# Redesigning a minibinder for a WYL domain-containing protein

The target was a WYL domain-containing protein from Hyphomicrobiales.

Target sequence: MTAERLKRAILDRRCLTAWYRGTERRFALHALGLKADGTPAAFAFQYGGGTTTNLPARGEWRCFDLDQLADIQQNGDRWRTPPNYNLARQTCLAEILLSIPER

Starting minibinder: SADLAALRAIIEGLANLEDDESLAGLMYNYYDHKDRNPALRPLYDAFADILNEATDAHKRGRFTPAVRRRIRRKAARLRRRFERVERRLER

Backbone model:
Amino acid sequence: MTAERLKRAILDRRCLTAWYRGTERRFALHALGLKADGTPAAFAFQYGGGTTTNLPARGEWRCFDLDQLADIQQNGDRWRTPPNYNLARQTCLAEILLSIPER
Amino acid sequence: SADLAALRAIIEGLANLEDDESLAGLMYNYYDHKDRNPALRPLYDAFADILNEATDAHKRGRFTPAVRRRIRRKAARLRRRFERVERRLER
Repeated sequence: MTAERLKRAILDRRCLTAWYRGTERRFALHALGLKADGTPAAFAFQYGGGTTTNLPARGEWRCFDLDQLADIQQNGDRWRTPPNYNLARQTCLAEILLSIPER
Repeated sequence: SADLAALRAIIEGLANLEDDESLAGLMYNYYDHKDRNPALRPLYDAFADILNEATDAHKRGRFTPAVRRRIRRKAARLRRRFERVERRLER
């Protein structure tokens, strides 16, 4: 259920708003897959909302456990793939099942 | 300076490490900035050593509270070293 909504958001390049670990997050989802321990997770560029640490003004890459995302809504924000998008460097997913293509 | 602010931010990220959600961002910020200011290179090398320890534990499924606490302590020591360099460069 959550995974299918997230797959659709990637395929359609739709930015999302969701609740995660006590704060609302705004992000562009770039990959879905599994962590090393088998936990389903999302590799996302967070450009708005809260976090447990400061979010840089331009945004920052995050790793979200899928089961901790709540109230997932597509929003009207402009999709962006930051120039530093590089799946070889990401440490979130041990196995990538779906991703935005690299350039 | 922007170079000092960038390094401060990622050291603080490790010093306040609570979970795995921010590790990816720290890695990308490291790669974006590590070569911009030669005076900061030794600090970026030390940062990379700590970050690699954290990411290796994460890749092995062993990113435990004890590991996170150890990483935070190492980052706090690096922060003190950074502050000395920061004072020298801002003279």

All structures and effects on binding described here were computed, not measured.

## Helix 2 and the loop before it

The first design carried D32E. The binder's Asp32, in helix 2, lay against the target's Asn84 and hydrogen-bonded to it. The replacement was predicted to be harmful, and the complex could no longer be modelled with confidence. Glutamate keeps the charge but reaches one carbon farther, so side-chain length probably mattered here.

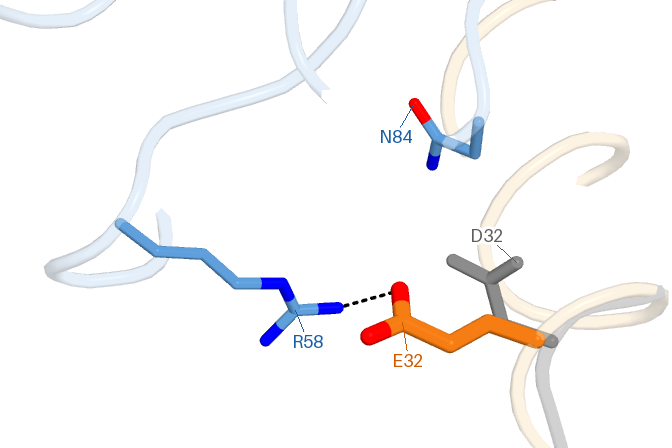
D32E near target Arg58 and Asn84, with the old side chain in gray, the new one in orange and target residues in blue. Each close-up shows one of several predicted models, with close polar atoms joined by dashes; the text counts only contacts that most of the models share.

D32N changed the same Asn84 partner to an amide of similar size. It came out behind the starting design in the prediction, with no reliable placement on the target. Asparagine lacks the charge and swaps an acceptor oxygen for a donor group, which suggested that the right length alone was not enough.

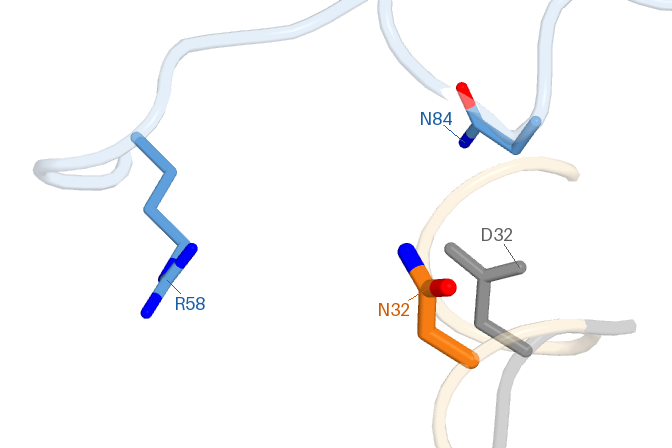
D32N with target Arg58 and Asn84.

G25Y put a large ring on helix 2, where the binder's Gly25 made a backbone-to-backbone hydrogen bond with the target's Trp61. Predicted binding was weaker, and the binder's position became uncertain. Backbones that approach this closely may leave little room for a side chain.

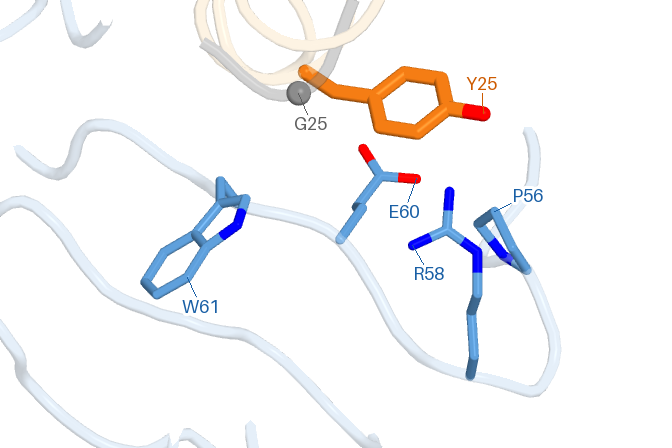
G25Y beside target Pro56, Arg58, Glu60 and Trp61.

Next came E21W, in the loop before helix 2. The binder's Glu21 formed salt bridges with the target's Arg21, Arg25 and Arg62, rested against Tyr20 and Arg62, and shared a backbone hydrogen bond with Cys63. The modelled interaction got weaker, and no dependable arrangement emerged. A bulky, neutral indole presumably could not stand in for a carboxylate among these arginines.

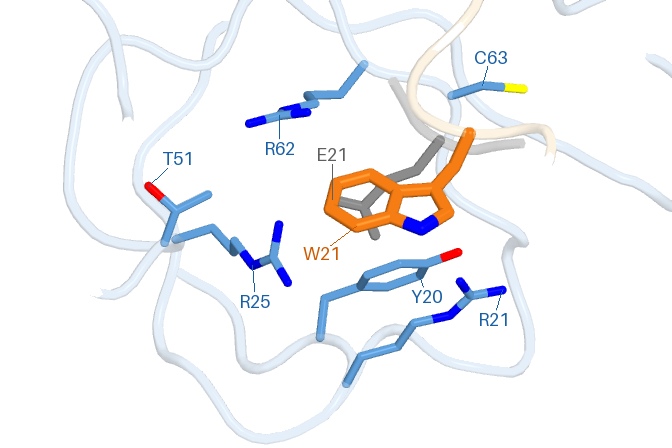
E21W among target Tyr20, Arg21, Arg25, Thr51, Arg62 and Cys63.

D32H tried an imidazole in place of the binder aspartate that bonded to the target's Asn84. This design fell behind in the prediction and gave no trustworthy complex. Histidine is both larger and mostly uncharged, so the result fitted a need for a short acid.

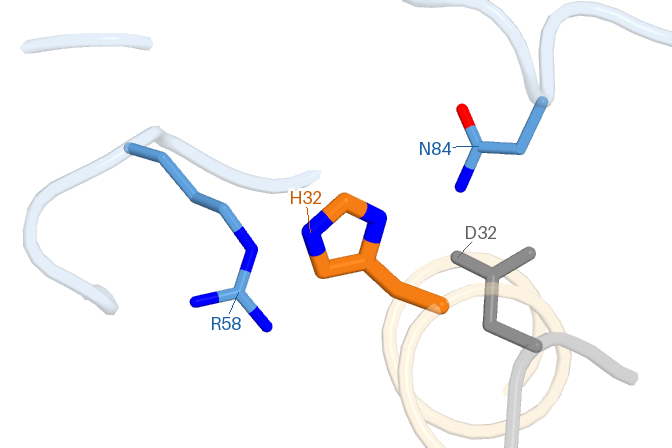
D32H with target Arg58 and Asn84.

## The side of helix 2 near target Glu60 and Arg62

S22A removed a hydroxyl from the start of helix 2, where the binder's Ser22 only grazed the target's Glu60 and Arg62. Predicted binding was much stronger, and this design became the current lead. Ala22 merely brushed Arg62, while the neighbouring Glu21 gained packing against the target's Phe64. Alanine favors helices and may have steadied this junction, helping to seat the glutamate.

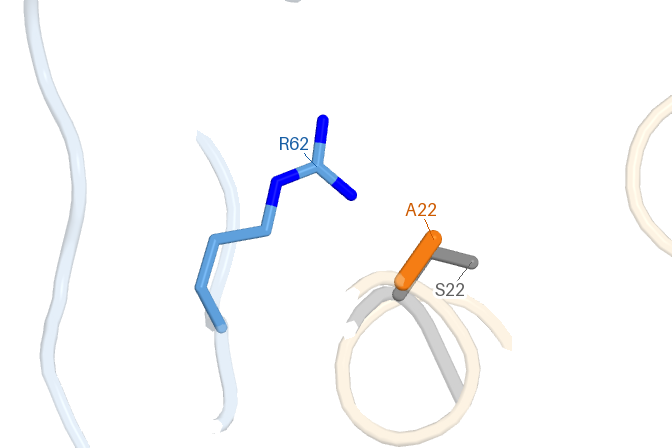
S22A next to target Arg62.

A22L+T55S altered the binder's Ala22, in light contact with the target's Arg62, and its Thr55, which leaned on the target's Thr91 from helix 3. The pair came out far behind the current lead in the prediction. Leu22 pressed against Arg62, and Ser55 hardly reached Thr91. The binder's Ala24 gained contact with the target's Trp61, but its Tyr28 lost packing on Tyr85 and Asn86 and a hydrogen bond to the Gln90 backbone. Leucine's bulk may have shifted the helix, though the loss of threonine's methyl could also have been responsible.

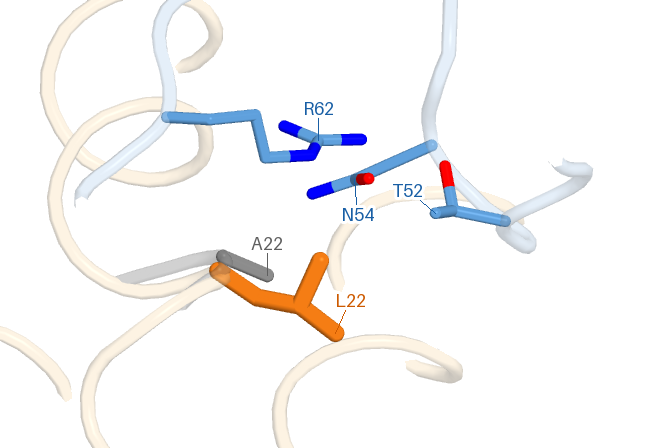
A22L with target Thr52, Asn54 and Arg62.

L26Y enlarged the binder's Leu26, which just skimmed the target's Glu60. The replacement was predicted to be helpful and joined S22A in the current lead. Tyr26 packed against Glu60, although the binder's Ala24 lost its packing on the target's Phe43, and Tyr28 its packing on Tyr85 and Asn86. A long ring with a polar tip may have suited this charged patch better than leucine.

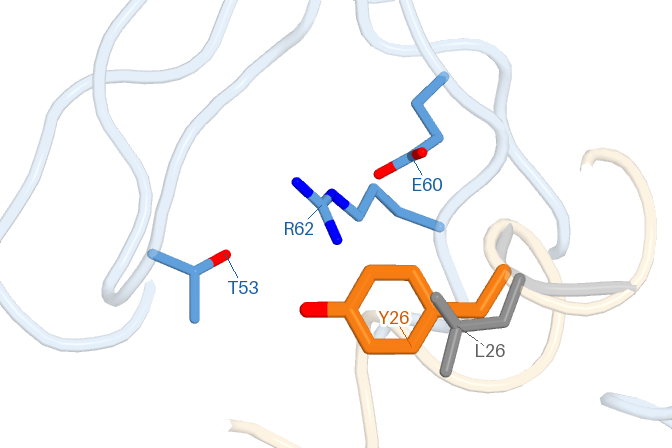
L26Y near target Thr53, Glu60 and Arg62.

N29R placed a positive charge about a turn farther along, where the binder's Asn29 had only faint contact with the target's Glu60. The modelled interaction got much weaker. Yet Arg29 packed on Glu60 and formed a salt bridge with it, the binder's Ala24 picked up the target's Phe43 and Trp61, and its Met27 reached Thr91. These added contacts did not explain the drop.

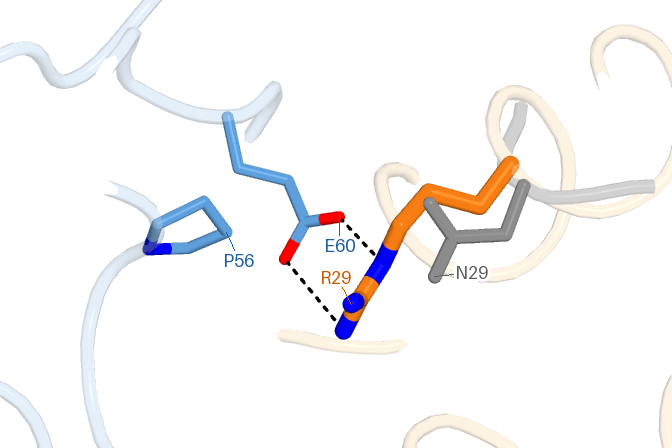
N29R with target Pro56 and Glu60.

A22G stripped the methyl from the binder's Ala22, which now lightly touched the target's Trp61 and Arg62. The prediction put this design well behind. Gly22 grazed Thr53 and Arg62, and the binder's Glu21 lost both its packing on the target's Tyr20 and its backbone bond to Cys63. Glycine's flexibility probably loosened the start of the helix and the loop residue beside it.

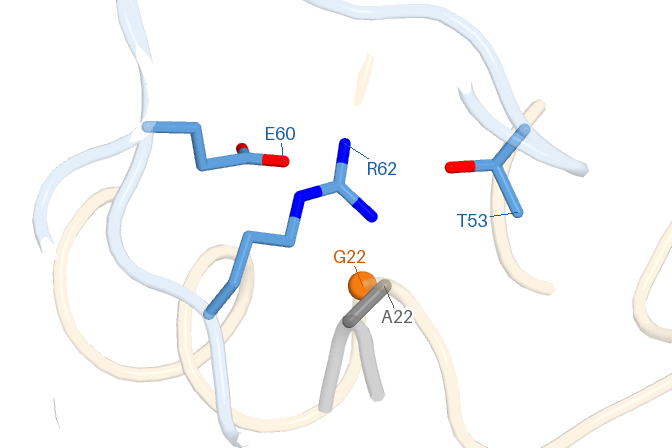
A22G near target Thr53, Glu60 and Arg62.

## The acidic loop and the two ends of helix 2

E21F returned to the binder's Glu21. In the current lead it formed salt bridges with the target's Arg21 and Arg25, lay on Tyr20, and hydrogen-bonded to Thr51 and, through its backbone, to Cys63. Predicted binding was far weaker, with no credible docked position. Like tryptophan, phenylalanine offered a ring where the target seemed to need a negative charge.

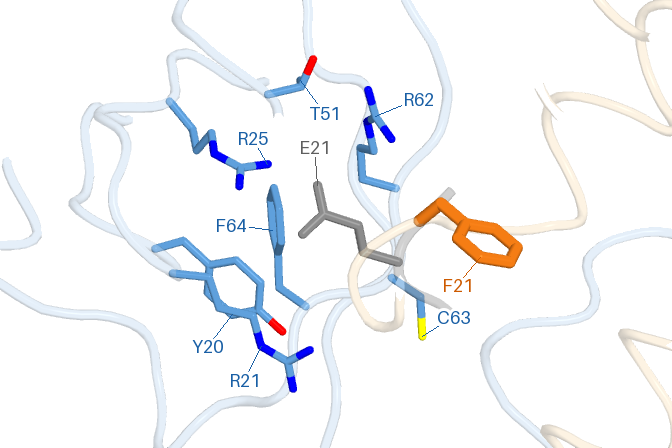
E21F among target Tyr20, Arg21, Arg25, Thr51, Arg62, Cys63 and Phe64.

N16F+D32E replaced the binder's Asn16, which rested on the target's Thr53 from helix 1, and its Asp32, still bonded to the target's Asn84. The combination was predicted to be very harmful, and the model could not settle on a complex. D32E had already been unfavorable alone and may have been enough to cause this, leaving the effect of Phe16 unknown.

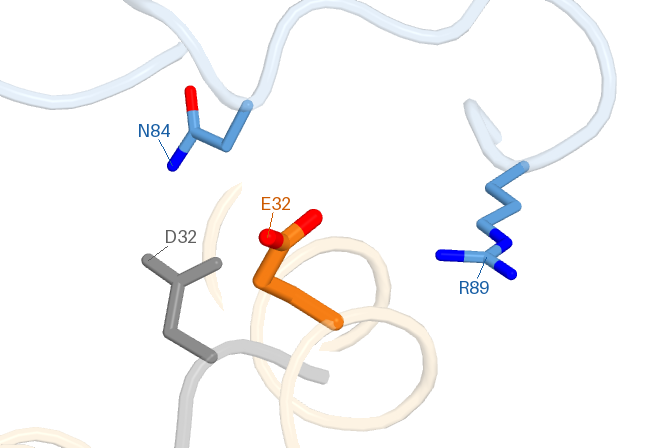
D32E with target Asn84 and Arg89.

A22S+H33Y changed both ends of helix 2. The binder's Ala22 brushed the target's Trp61 and Arg62, while its His33 had no consistent partner on the target. This design came out a long way behind in the prediction. Ser22 hydrogen-bonded to Arg62, Tyr33 grazed the target's Arg58, and the binder's Asp32 gained a salt bridge to Arg58. Undoing the valuable S22A was the likeliest cause, although Tyr33 was never tested separately.

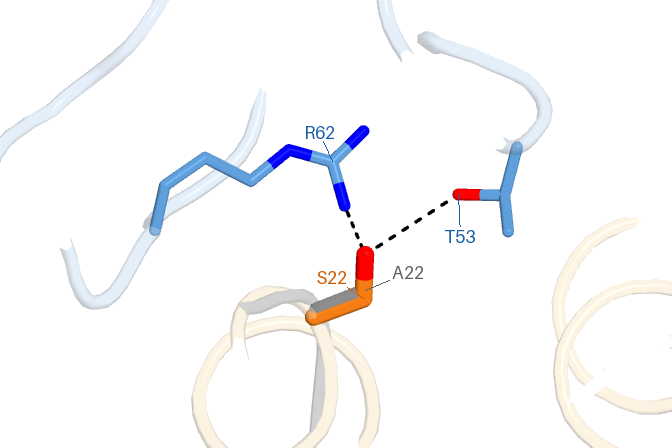
A22S beside target Thr53 and Arg62.

E21D shortened the binder glutamate that engaged the target's Tyr20, Arg21, Arg25, Thr51 and Cys63. The modelled interaction became much weaker. Asp21 kept the salt bridges, the Tyr20 packing and the backbone bond, and the binder's Met27 gained contact with the target's Thr91, but the hydrogen bond to Thr51 was gone. The site apparently needed glutamate's reach as well as its charge.

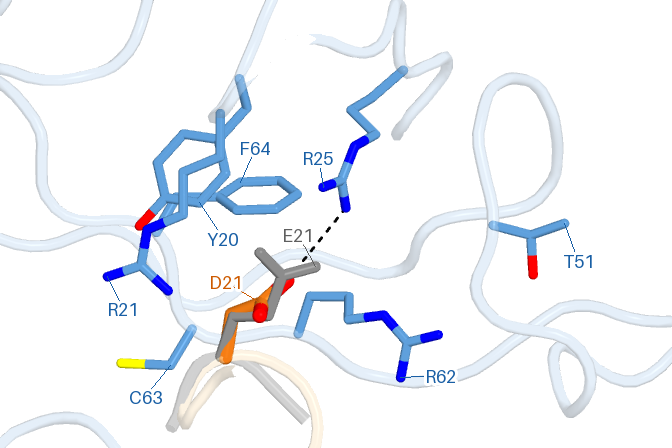
E21D among target Tyr20, Arg21, Arg25, Thr51, Arg62, Cys63 and Phe64.

Y31Q exchanged a ring for a neutral amide late in helix 2, where the binder's Tyr31 lay against the target's Arg89. Binding was predicted to be far weaker, and the binder had no convincing placement. Glutamine has neither an aromatic face nor a negative charge, either of which can attract an arginine, and that may have been the problem.

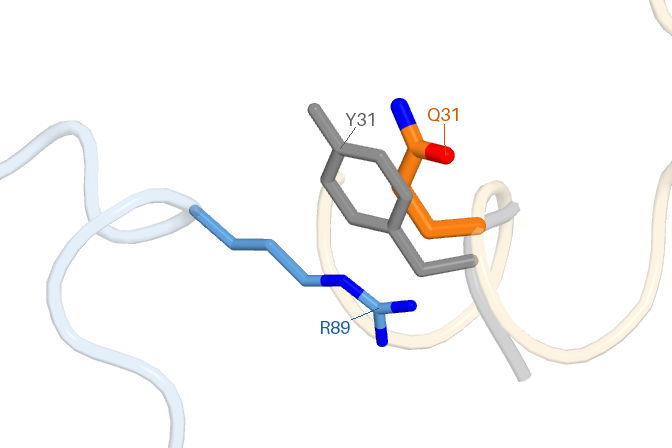
Y31Q next to target Arg89.

D19V put a branched hydrophobic side chain in the loop, where the binder's Asp19 hydrogen-bonded to the target's Thr52 and packed on Thr53. The replacement was predicted to be strongly harmful. Val19 made only glancing contact with Thr52, and the binder's Glu21 lost its bond to Thr51, though its Asn29 gained one to the target's Glu60. Aspartate had probably helped hold the loop against this run of threonines.

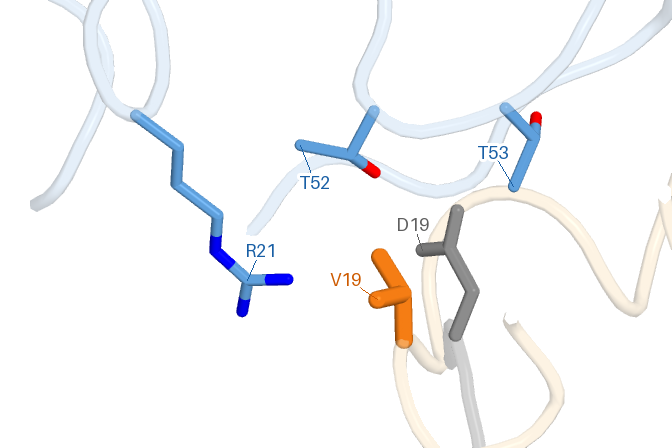
D19V near target Arg21, Thr52 and Thr53.

Y31E+H58F changed the binder's Tyr31, which rested on the target's Arg89, and its His58 in helix 3. That histidine had contacted the target's Thr91 and Cys92 in the starting design but no longer had a steady partner. The pair came out ahead in the prediction and became the current lead. Glu31 still packed on Arg89, Phe58 made no lasting target contact, and the binder's Gly25 lost its backbone bond to the target's Trp61. An acid near Arg89 may have been electrostatically favorable, or phenylalanine may have stabilized the binder itself. Neither was tried alone, so the credit could not be assigned.

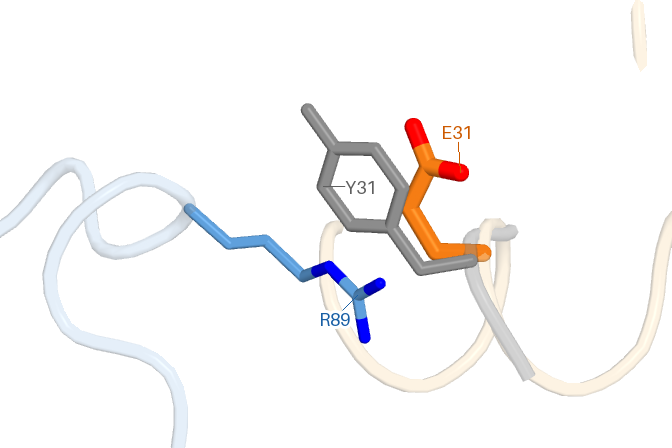
Y31E next to target Arg89.

## The whole interface

The best design overall carried S22A+L26Y+Y31E+H58F. It came out far ahead of the starting design in the prediction, with a confidently modelled interface.

Final minibinder: SADLAALRAIIEGLANLEDDEALAGYMYNYEDHKDRNPALRPLYDAFADILNEATDAFKRGRFTPAVRRRIRRKAARLRRRFERVERRLER

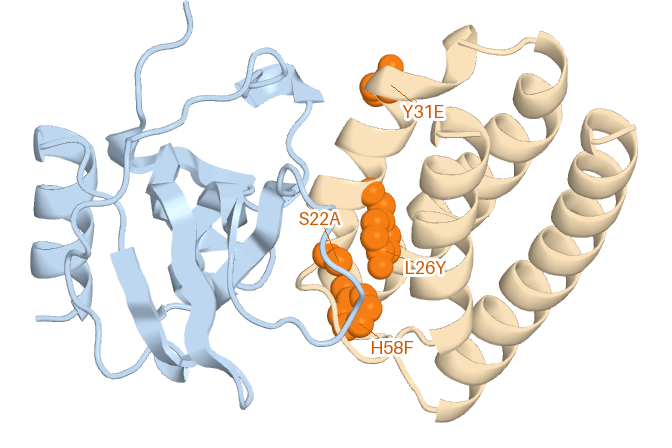
The final complex, with the target in pale blue, the binder in pale orange and the side chains that differ from the start as orange spheres.

## What this target wants from a binder

The predictions favored an acidic loop facing the target's arginines. Binder position 21 needed glutamate, which in the final model reached the target's Arg21, Arg25, Arg62 and Thr51. Both aromatic rings and the shorter aspartate fared worse. At binder position 19, aspartate was preferred to valine and engaged the target's Arg21 and Thr52. The binder's Asp20, never varied, paired with the target's Lys35 despite lying near the like-charged Asp65.

Along the binder's helix 2, the predictions favored a small, helix-forming alanine at 22, glycine over tyrosine at 25, and tyrosine over leucine at 26, though Tyr26 was not among the final model's main contacts. The binder's Tyr28 was never replaced but looked central, packing on the target's Phe43, Trp61, Asn84, Arg89 and Gln90 and hydrogen-bonding to the backbone of Asn86 and Gln90. Binder position 31 accommodated tyrosine against the target's Arg89, or glutamate when accompanied by Phe58. Position 32 called for aspartate, which bonded to the target's Asn84 and, in the final model, formed a salt bridge with Arg89.

The predictions argued against removing or resizing the binder's acids at 21 and 32, and against glycine or serine at 22, arginine at 29 and glutamine at 31. They also warned against choosing a replacement for its new contacts alone, since several designs gained salt bridges or hydrogen bonds while their predicted binding got much weaker.